A nanobody against an actinomycete non-heme chloroperoxidase

The surface this nanobody covered on the actinomycete non-heme chloroperoxidase was a patch of helices and neighbouring loops, where hydrophobic side chains sat among acidic ones. All structures and binding changes here were computed, and none was checked by measurement.

Target sequence: MDTYASDLADLVEALDLTDLAVIGHSTGGGEVVRYAAQHGVGRVTKVITAGAVPPVMIKSDSNPDGSPIEVFDGIREGVLKDRSQFYQDLSVPFYGFNRDGAKVSQGLKDDFWRQGMLAGLTAAYDCVKAFSETDFTEDLKSLDVPIFIAQGDDDQIVPIHDAALKTIELVKHGTLKVYPGAPHGIAGDYQAELDADILAFLGS

Starting nanobody: QVQLVESGGGLVQPGRSLRLSCAASGYNIDYTYMAWYRQAPGKQRELVASIFGRTVTRYADSVKGRFTISRDNGKNTVYLQMNSLKPEDTAVYYCNVPFNRYWGQGTQVTVSS

Computed backbone of the complex, before any changes:
């Protein structure tokens, strides 16, 4: 994660961007939090996270409710054995297509698969350690700008109790929005509501 | 709320088979990570088998070739087929949903002559 945040800082400085709102989903939520905390002082004015991995996913003595390393080992194995099928399978809990009454969209499953297959194999494999083991607790505590924290309470990839519900307790200027019944991929049925909430936050 | 109910344990002779079931409620297990752990008296809880998606299964070395994890998405249930049981397999077996949020109460498996 440090490399990802440093790469973003290099881009922002090269383009001399200021008065930024940064937004990240899932792993990208960790990237923007670290960027804003460690590199974005004076440039970033607002942070938005959606279904984001902060504070930390992996189980440890300091995060006893976290996911054990065996979960992330399973993801690494899926990437190595049959990444194509694994991404098709992963799209199901990602969008909540395994819930009673869910309207399954083959188009979204195929789009998720296609986007996942664009990543290099080594990058996809190594990213698992980055998103699962990076602890953003101190980054969150250090943020001095407003942060809007969005997450579905039926997120099957990043459990809300290990994520948004902890993040709101760590940040100085947080606004939490829980989307009842929403999955990790908040697009689709919730997209209009999320867009409206983000716009309201940006105009505050 | 999430509930996990393990069943199918019991006392069996070495070489016999058992099939454990874990029925989940309050959480849809379809294509998500599910695992079986076991804890023998005086030992730490250890991973036995896990399943993620359709094609990713993992097994502890001590059970490879003897145990098979599977799921029935229609019944929201995960299974552990345990063949060729050994006294060393004696333990309480726990089913676990992704992220180790909750554990069931477990089901006792005792392999003894």
């Amino acid at each position: 994660m440090d490399t990802y945040a440093s790469d973003l800082a290099d881009l922002v400085e090269a383009l001399d961007l200021t008065d930024l709102a940064v937004i990240g989903h899932s792993t990208g939520g960790g990237e923007v939090v670290r960027y804003a905390a460690q590199h974005g002082v004076g440039r970033v004015t607002k942070v938005i996270t959606a279904g984001a991995v902060p504070p930390v996913m992996i189980k440890s003595d300091s995060n006893p409710d976290g996911s054990p390393i065996e979960v992330f080992d399973g993801i690494r194995e899926g990437v190595l054995k049959d990444r194509s099928q694994f991404y098709q399978d992963l799209s199901v809990p990602f969008y909540g297509f395994n819930r009673d009454g869910a309207k399954v969209s083959q188009g979204l499953k195929d789009d998720f698969w296609r986007q996942g297959m664009l990543a290099g194999l080594t990058a996809a494999y190594d990213c698992v350690k980055a998103f699962s083991e990076t602890d953003f607790t101190e980054d969150l505590k250090s943020l001095d700008v407003p942060i809007f924290i969005a997450q579905g309470d039926d997120d099957q990839i990043v459990p809300i109790h290990d994520a948004a519900l902890k993040t709101i307790e760590l940040v100085k200027h947080g606004t939490l929005k829980v989307y009842p019944g929403a999955p990790h991929g908040i697009a689709g049925d919730y997209q209009a509501e999320l867009d409206a909430d983000i716009l309201a936050f940006l105009g505050s | 709320q999430v509930q996990l109910v393990e069943s199918g344990g019991g006392l069996v002779q070495p070489g016999r088979s058992l099939r454990l079931s874990c029925a989940a409620s309050g959480y849809n297990i379809d294509y998500t990570y599910m695992a079986w752990y076991r804890q023998a008296p005086g030992k730490q809880r250890e991973l036995v088998a896990s399943i993620f998606g359709r094609t990713v299964t993992r097994y502890a070395d001590s059970v490879k070739g003897r145990f098979t994890i599977s799921r029935d998405n229609g019944k929201n249930t995960v299974y552990l087929q345990m063949n060729s049981l050994k006294p060393e397999d004696t333990a309480v077996y726990y089913c676990n949903v992704p992220f180790n949020r909750y554990w069931g109460q477990g089901t006792q498996v005792t392999v003894s002559s």

Numbering runs sequentially along each chain, not by an antibody scheme. Each round was compared with the reference, meaning the best design up to that point.

Round 1. The first substitution was Tyr33→Arg in CDR1, where the tyrosine had packed on target Val71. Following this change, the nanobody was predicted to bind far more weakly, and it was dropped. No reliable pose emerged, though a charged side chain was plausibly a poor partner for valine.

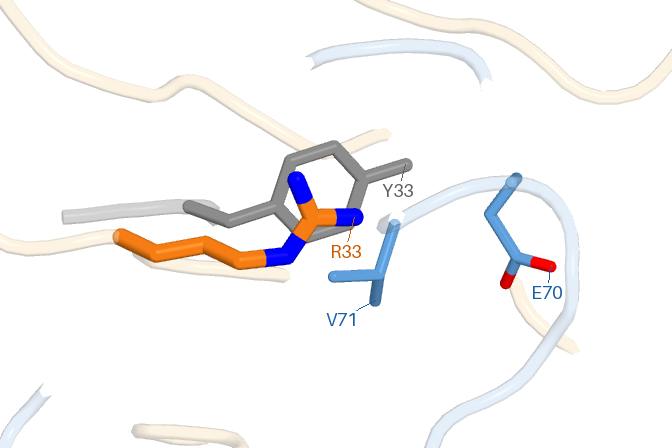
Tyr33→Arg near target Glu70 and Val71, with the old side chain gray, the new one orange and target residues blue. The close-ups each come from a single predicted structure, whose polar contacts are dashed; a bond that most other predictions lack is treated as absent in the text.

Round 2. CDR1 Tyr31 lay against target Asp89 and Val92. Consider Tyr31→His, which left predicted binding about level and was not kept. Histidine held that packing and hydrogen bonded to Asp89, but binder Arg54 lost its salt bridge to the same aspartate, so gain and loss may have cancelled.

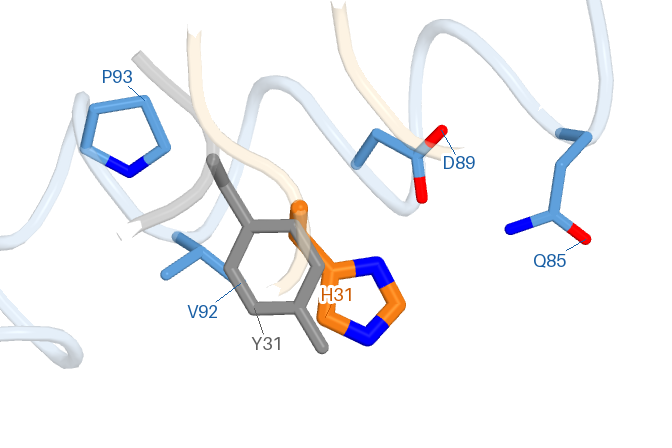
Tyr31→His with target Gln85, Asp89, Val92 and Pro93.

Round 3. Phe99→Trp replaced a CDR3 ring that packed on target Gln156, Ile157 and Pro159. Relative to the reference, it was predicted to bind better, and it was carried forward. Tryptophan packed only on Gln156 in this model, while binder Phe52 reached target Gly74. A larger ring can bury more surface, but these contacts did not explain the gain.

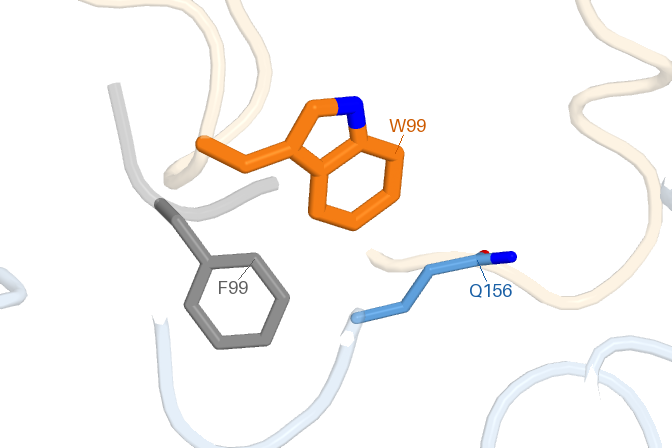
Phe99→Trp beside target Gln156, with the old binder laid onto the new pose.

Round 4. Pro98→Asn removed a CDR3 proline that rested on target Val71. Following this substitution, modelled binding was weaker, so proline stayed. The asparagine packed on target Gln156 and Trp99 reached Val71, but binder Asn28, Tyr33 and Phe52 lost contacts with target Asn98, Glu70 and Gly74, respectively. In this background, the rearrangement apparently cost more than it returned.

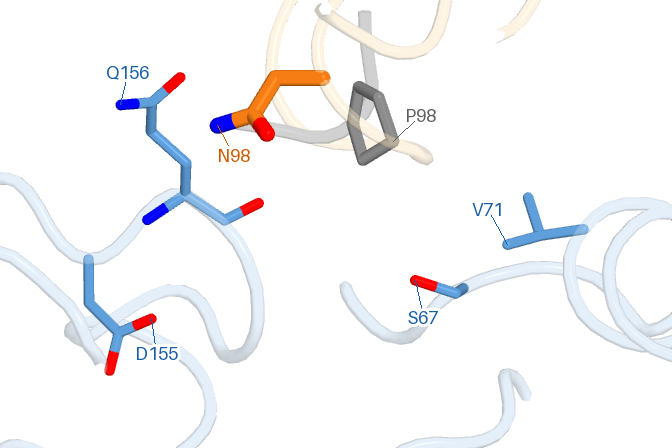
Pro98→Asn with target Ser67, Val71, Asp155 and Gln156.

Round 5. CDR2 Arg58 packed on target Asp73 and formed a salt bridge with Glu77. Consider Arg58→Ala, which improved predicted binding and joined the reference. Alanine only grazed the helix, and the pose shifted: binder Tyr31 reached target Pro93, Thr32 hydrogen bonded to Gln156, and framework Leu47 moved from Glu70 to Pro68. Removing the long side chain may have allowed a better seating, worth more than the salt bridge.

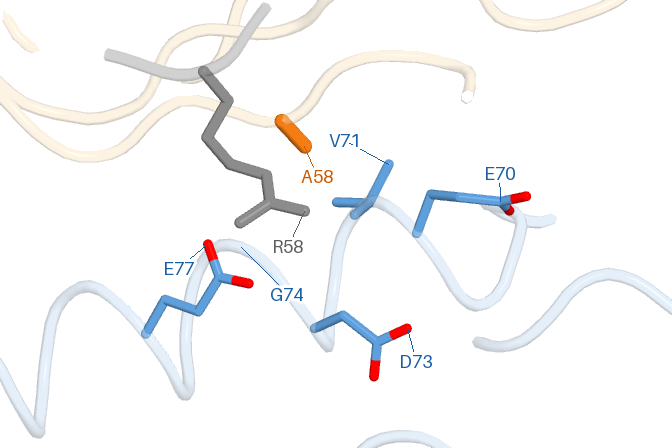
Arg58→Ala with target Glu70, Val71, Asp73, Gly74 and Glu77.

Round 6. Tyr27→Trp enlarged a CDR1 residue that only brushed target Asp154 and Gln156. Relative to the reference, it was expected to bind worse and was set aside. Tryptophan packed on target Arg99 and Gln156, but the Tyr31 and Thr32 contacts gained in round 5 disappeared, suggesting that the bulk displaced CDR1.

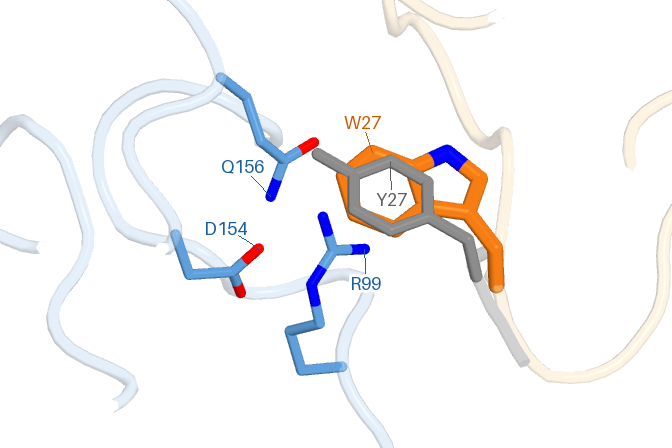
Tyr27→Trp with target Arg99, Asp154 and Gln156.

Round 7. Tyr33→Phe came together with Thr57→Tyr. Tyr33 packed on target Val71, and CDR2 Thr57 skimmed Gly74. Following these substitutions, computed binding was weaker, and neither was kept. Phenylalanine still met Val71, the new tyrosine made only glancing contact, and binder Thr32 lost its hydrogen bond to Gln156. The loss could not be assigned to either substitution.

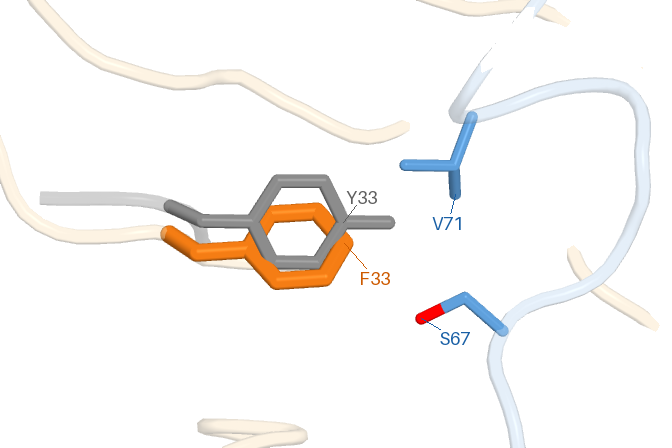
Tyr33→Phe with target Ser67 and Val71.

Round 8. CDR2 Tyr59 lightly touched target Glu70, as CDR3 Pro98 did Gln156 and Pro159. Consider Tyr59→Met with Pro98→Tyr, a pair that greatly worsened predicted binding and was discarded. Met59 found no steady partner, while Tyr98 packed on Gln156 and Pro159 and hydrogen bonded to the Asp155 backbone. The pose shifted and the contacts gained in round 5 vanished, perhaps outweighing the new ones, though either substitution could have been responsible.

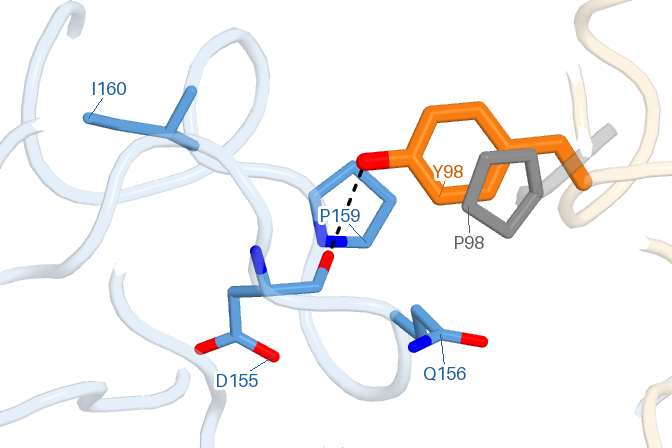
Pro98→Tyr with target Asp155, Gln156, Pro159 and Ile160.

Round 9. Gly53→Leu and Thr55→Met changed two CDR2 residues at the fringe of target Asp89. Relative to the reference, the pair was predicted to bind worse and was dropped. Leucine packed on target Phe86, Asp89, Leu90 and Pro93, while methionine made no lasting contact. Binder Asn28, Thr32 and Phe52 each lost a partner, so the added bulk may have unsettled its surroundings, but the substitutions were not tested separately.

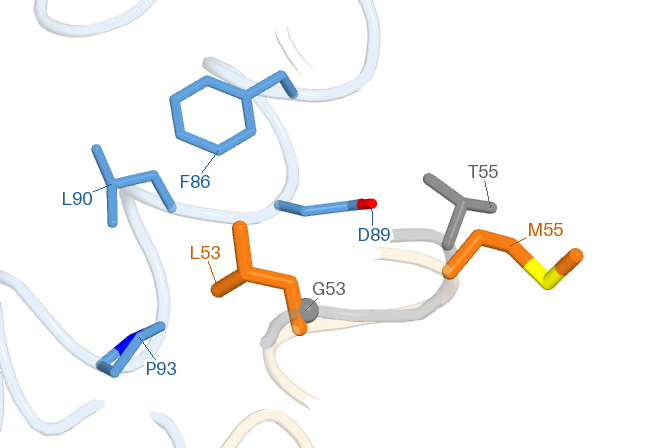
Gly53→Leu and Thr55→Met with target Phe86, Asp89, Leu90 and Pro93.

Round 10. Arg54→Tyr replaced a CDR2 residue that packed on target Asp89 and held it through a backbone hydrogen bond. Following this change, modelled binding was far weaker, so arginine stayed. Tyrosine scarcely reached Asp89, and binder Trp99 lost its hold on Val71 and the Gln156 backbone. A flexible, positive side chain probably suited this acidic spot better than a neutral ring.

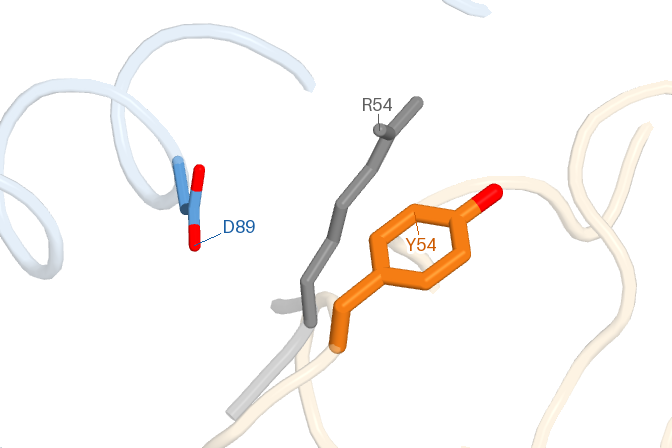
Arg54→Tyr beside target Asp89.

Round 11. CDR2 Phe52 sat against target Ile75, Phe86, Leu90 and Ile157. Consider Phe52→Ile, which left predicted binding about the same and was not adopted. Isoleucine retained Ile75 and Phe86, and binder Arg54 formed a salt bridge with Asp89. This hydrophobic patch did not seem to require an aromatic ring.

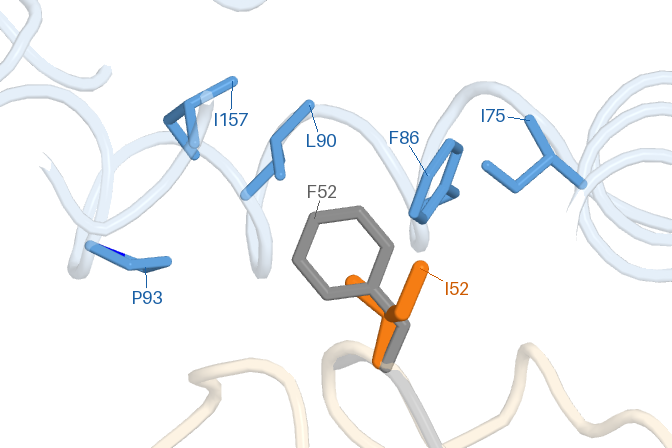
Phe52→Ile with target Ile75, Phe86, Leu90, Pro93 and Ile157.

Round 12. Val56→Leu lengthened a CDR2 side chain that packed on target Ile75 and Phe86. Relative to the reference, it was expected to bind far worse and was discarded. Leucine additionally reached Gly74 and Gly78, but binder Tyr31, Phe52 and Arg101 lost contacts with Pro93, Ile75 and the Asp153 backbone, respectively. Its branching, farther from the backbone, may have fitted poorly against the helix.

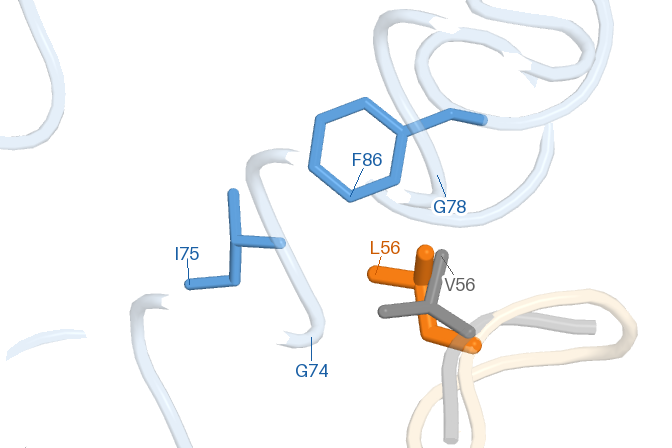
Val56→Leu with target Gly74, Ile75, Gly78 and Phe86.

Round 13. Phe52→Arg put a charge where the ring met target Ile75, Phe86, Leu90 and Ile157. Following this substitution, computed binding was far weaker, and phenylalanine stayed. Arginine still touched Ile75 and Phe86, but the pose moved, with binder Asn28 and Asp30 releasing target Asn98. Since isoleucine was tolerated, burying a charge among hydrophobic residues was the likely cost.

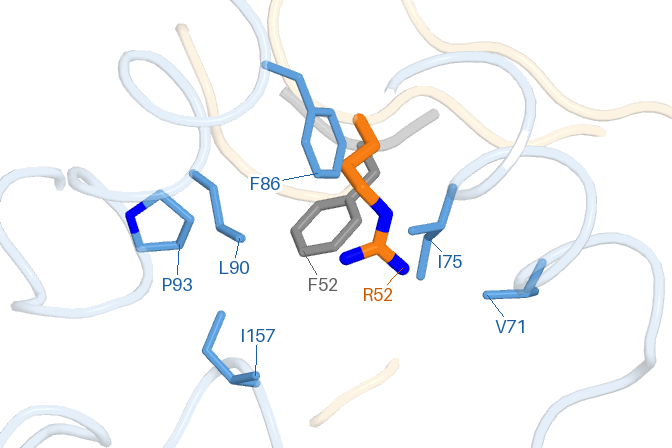
Phe52→Arg with target Val71, Ile75, Phe86, Leu90, Pro93 and Ile157.

Round 14. Binder Tyr33 packed on target Val71, and Pro98 brushed Gln156 and Pro159. Consider Tyr33→Leu with Pro98→Asn, which improved predicted binding, so both entered the reference. Leucine kept Val71, the asparagine lay loosely along the loop around Gln156, and binder Val56 and Trp99 gained target Gly74 and Met57, respectively. Pro98→Asn alone had lowered predicted binding in round 4, before Arg58→Ala, so its effect may depend on context. Leucine was never tested alone, and the credit belonged to the pair.

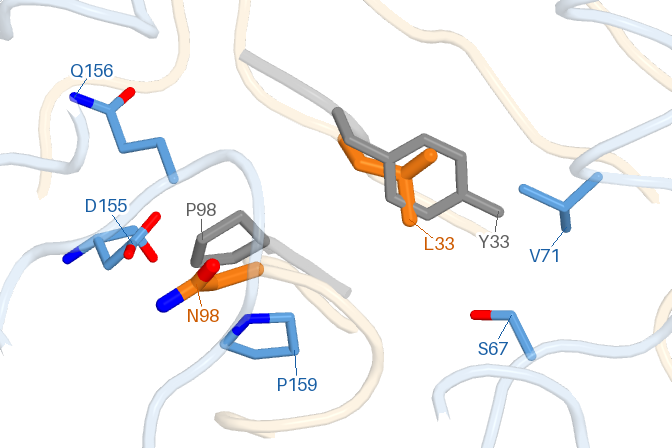
Pro98→Asn and Tyr33→Leu with target Ser67, Val71, Asp155, Gln156 and Pro159.

Round 15. Ser50→Gly in CDR2 accompanied Arg101→Gln in CDR3. Serine grazed target Val71, while arginine packed on His161 and hydrogen bonded to the Asp153 backbone. Relative to the reference, the pair was predicted to bind about equally and was not kept. Glycine had no steady contact, and glutamine retained only His161. A new hydrogen bond from binder Asn98 to the target Asp155 backbone may have compensated.

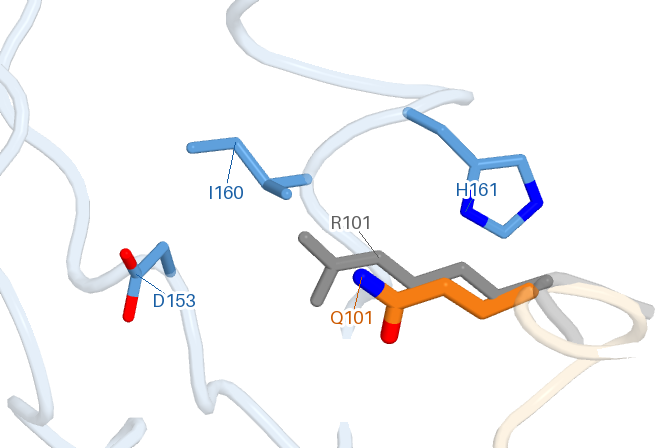
Arg101→Gln with target Asp153, Ile160 and His161.

Round 16. Val56→Ile extended the residue packing on target Gly74, Ile75 and Phe86. Following this change, modelled binding was about as strong as before, and valine stayed. Isoleucine added Gly78, and binder Phe52 regained Ile75. Leucine had touched the same residues in round 12, on an earlier reference, so the beta branch shared by valine and isoleucine may have mattered more than size.

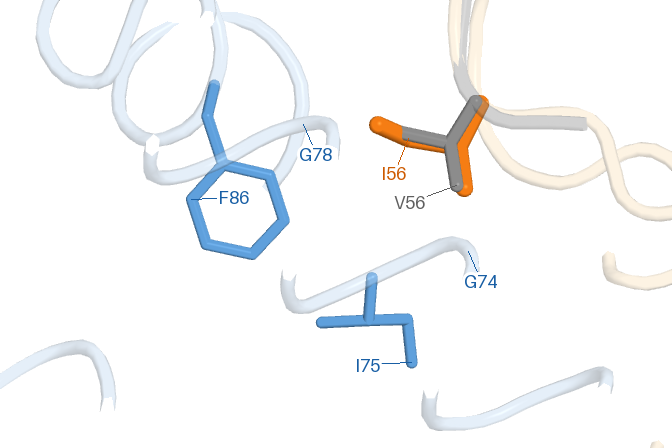
Val56→Ile with target Gly74, Ile75, Gly78 and Phe86.

Round 17. CDR2 Thr55 made only faint contact with target Asp89. Consider Thr55→Asn, which left predicted binding essentially unchanged and was not adopted. Asparagine had no stable partner, binder Arg54 gained a salt bridge with Asp89, and Val56 lost Gly74. Position 55 probably contributed little directly.

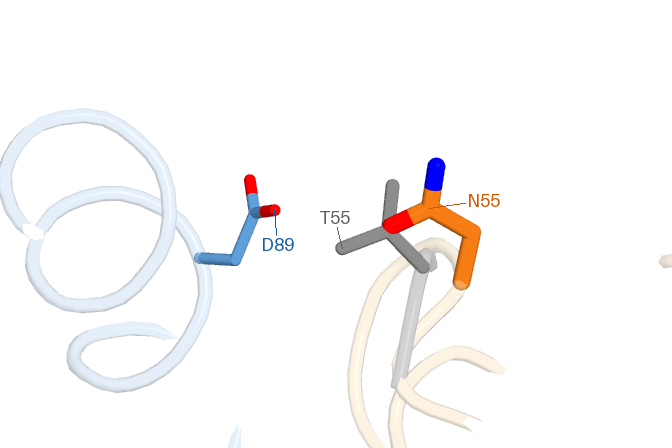
Thr55→Asn near target Asp89.

The best design overall came from round 14 and carried Tyr33→Leu, Arg58→Ala, Pro98→Asn and Phe99→Trp. It was predicted to bind far better than the starting nanobody, with a confidently modelled interface.

Final nanobody: QVQLVESGGGLVQPGRSLRLSCAASGYNIDYTLMAWYRQAPGKQRELVASIFGRTVTAYADSVKGRFTISRDNGKNTVYLQMNSLKPEDTAVYYCNVNWNRYWGQGTQVTVSS

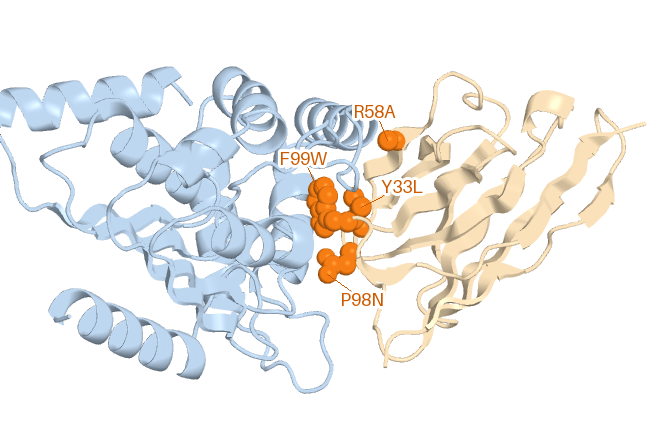
The whole final complex, with the target pale blue, the binder pale orange and side chains that differ from the start as orange spheres.

In CDR3, the predictions favored tryptophan at binder position 99. In the final model it packed on target Met57, Ser67, Phe72 and Pro159 and hydrogen bonded to the backbone of Gln156 and Ile157, with binder Arg101 nearby on His161. In CDR1, they favored leucine at 33 against target Val71, together with asparagine at CDR3 position 98. Tyrosine or histidine served at 31 over target Asp89 and Val92, and tyrosine was preferred to tryptophan at 27, beside target Arg99.

In CDR2, the predictions favored phenylalanine or isoleucine at 52 and valine or isoleucine at 56 for the hydrophobic patch of target Ile75, Phe86 and Leu90, along with arginine at 54 against Asp89 and a small alanine at 58. They argued against arginine at 33 or 52, tyrosine at 54 and leucine at 56, and against added bulk that gained local contacts while loosening the rest of the interface.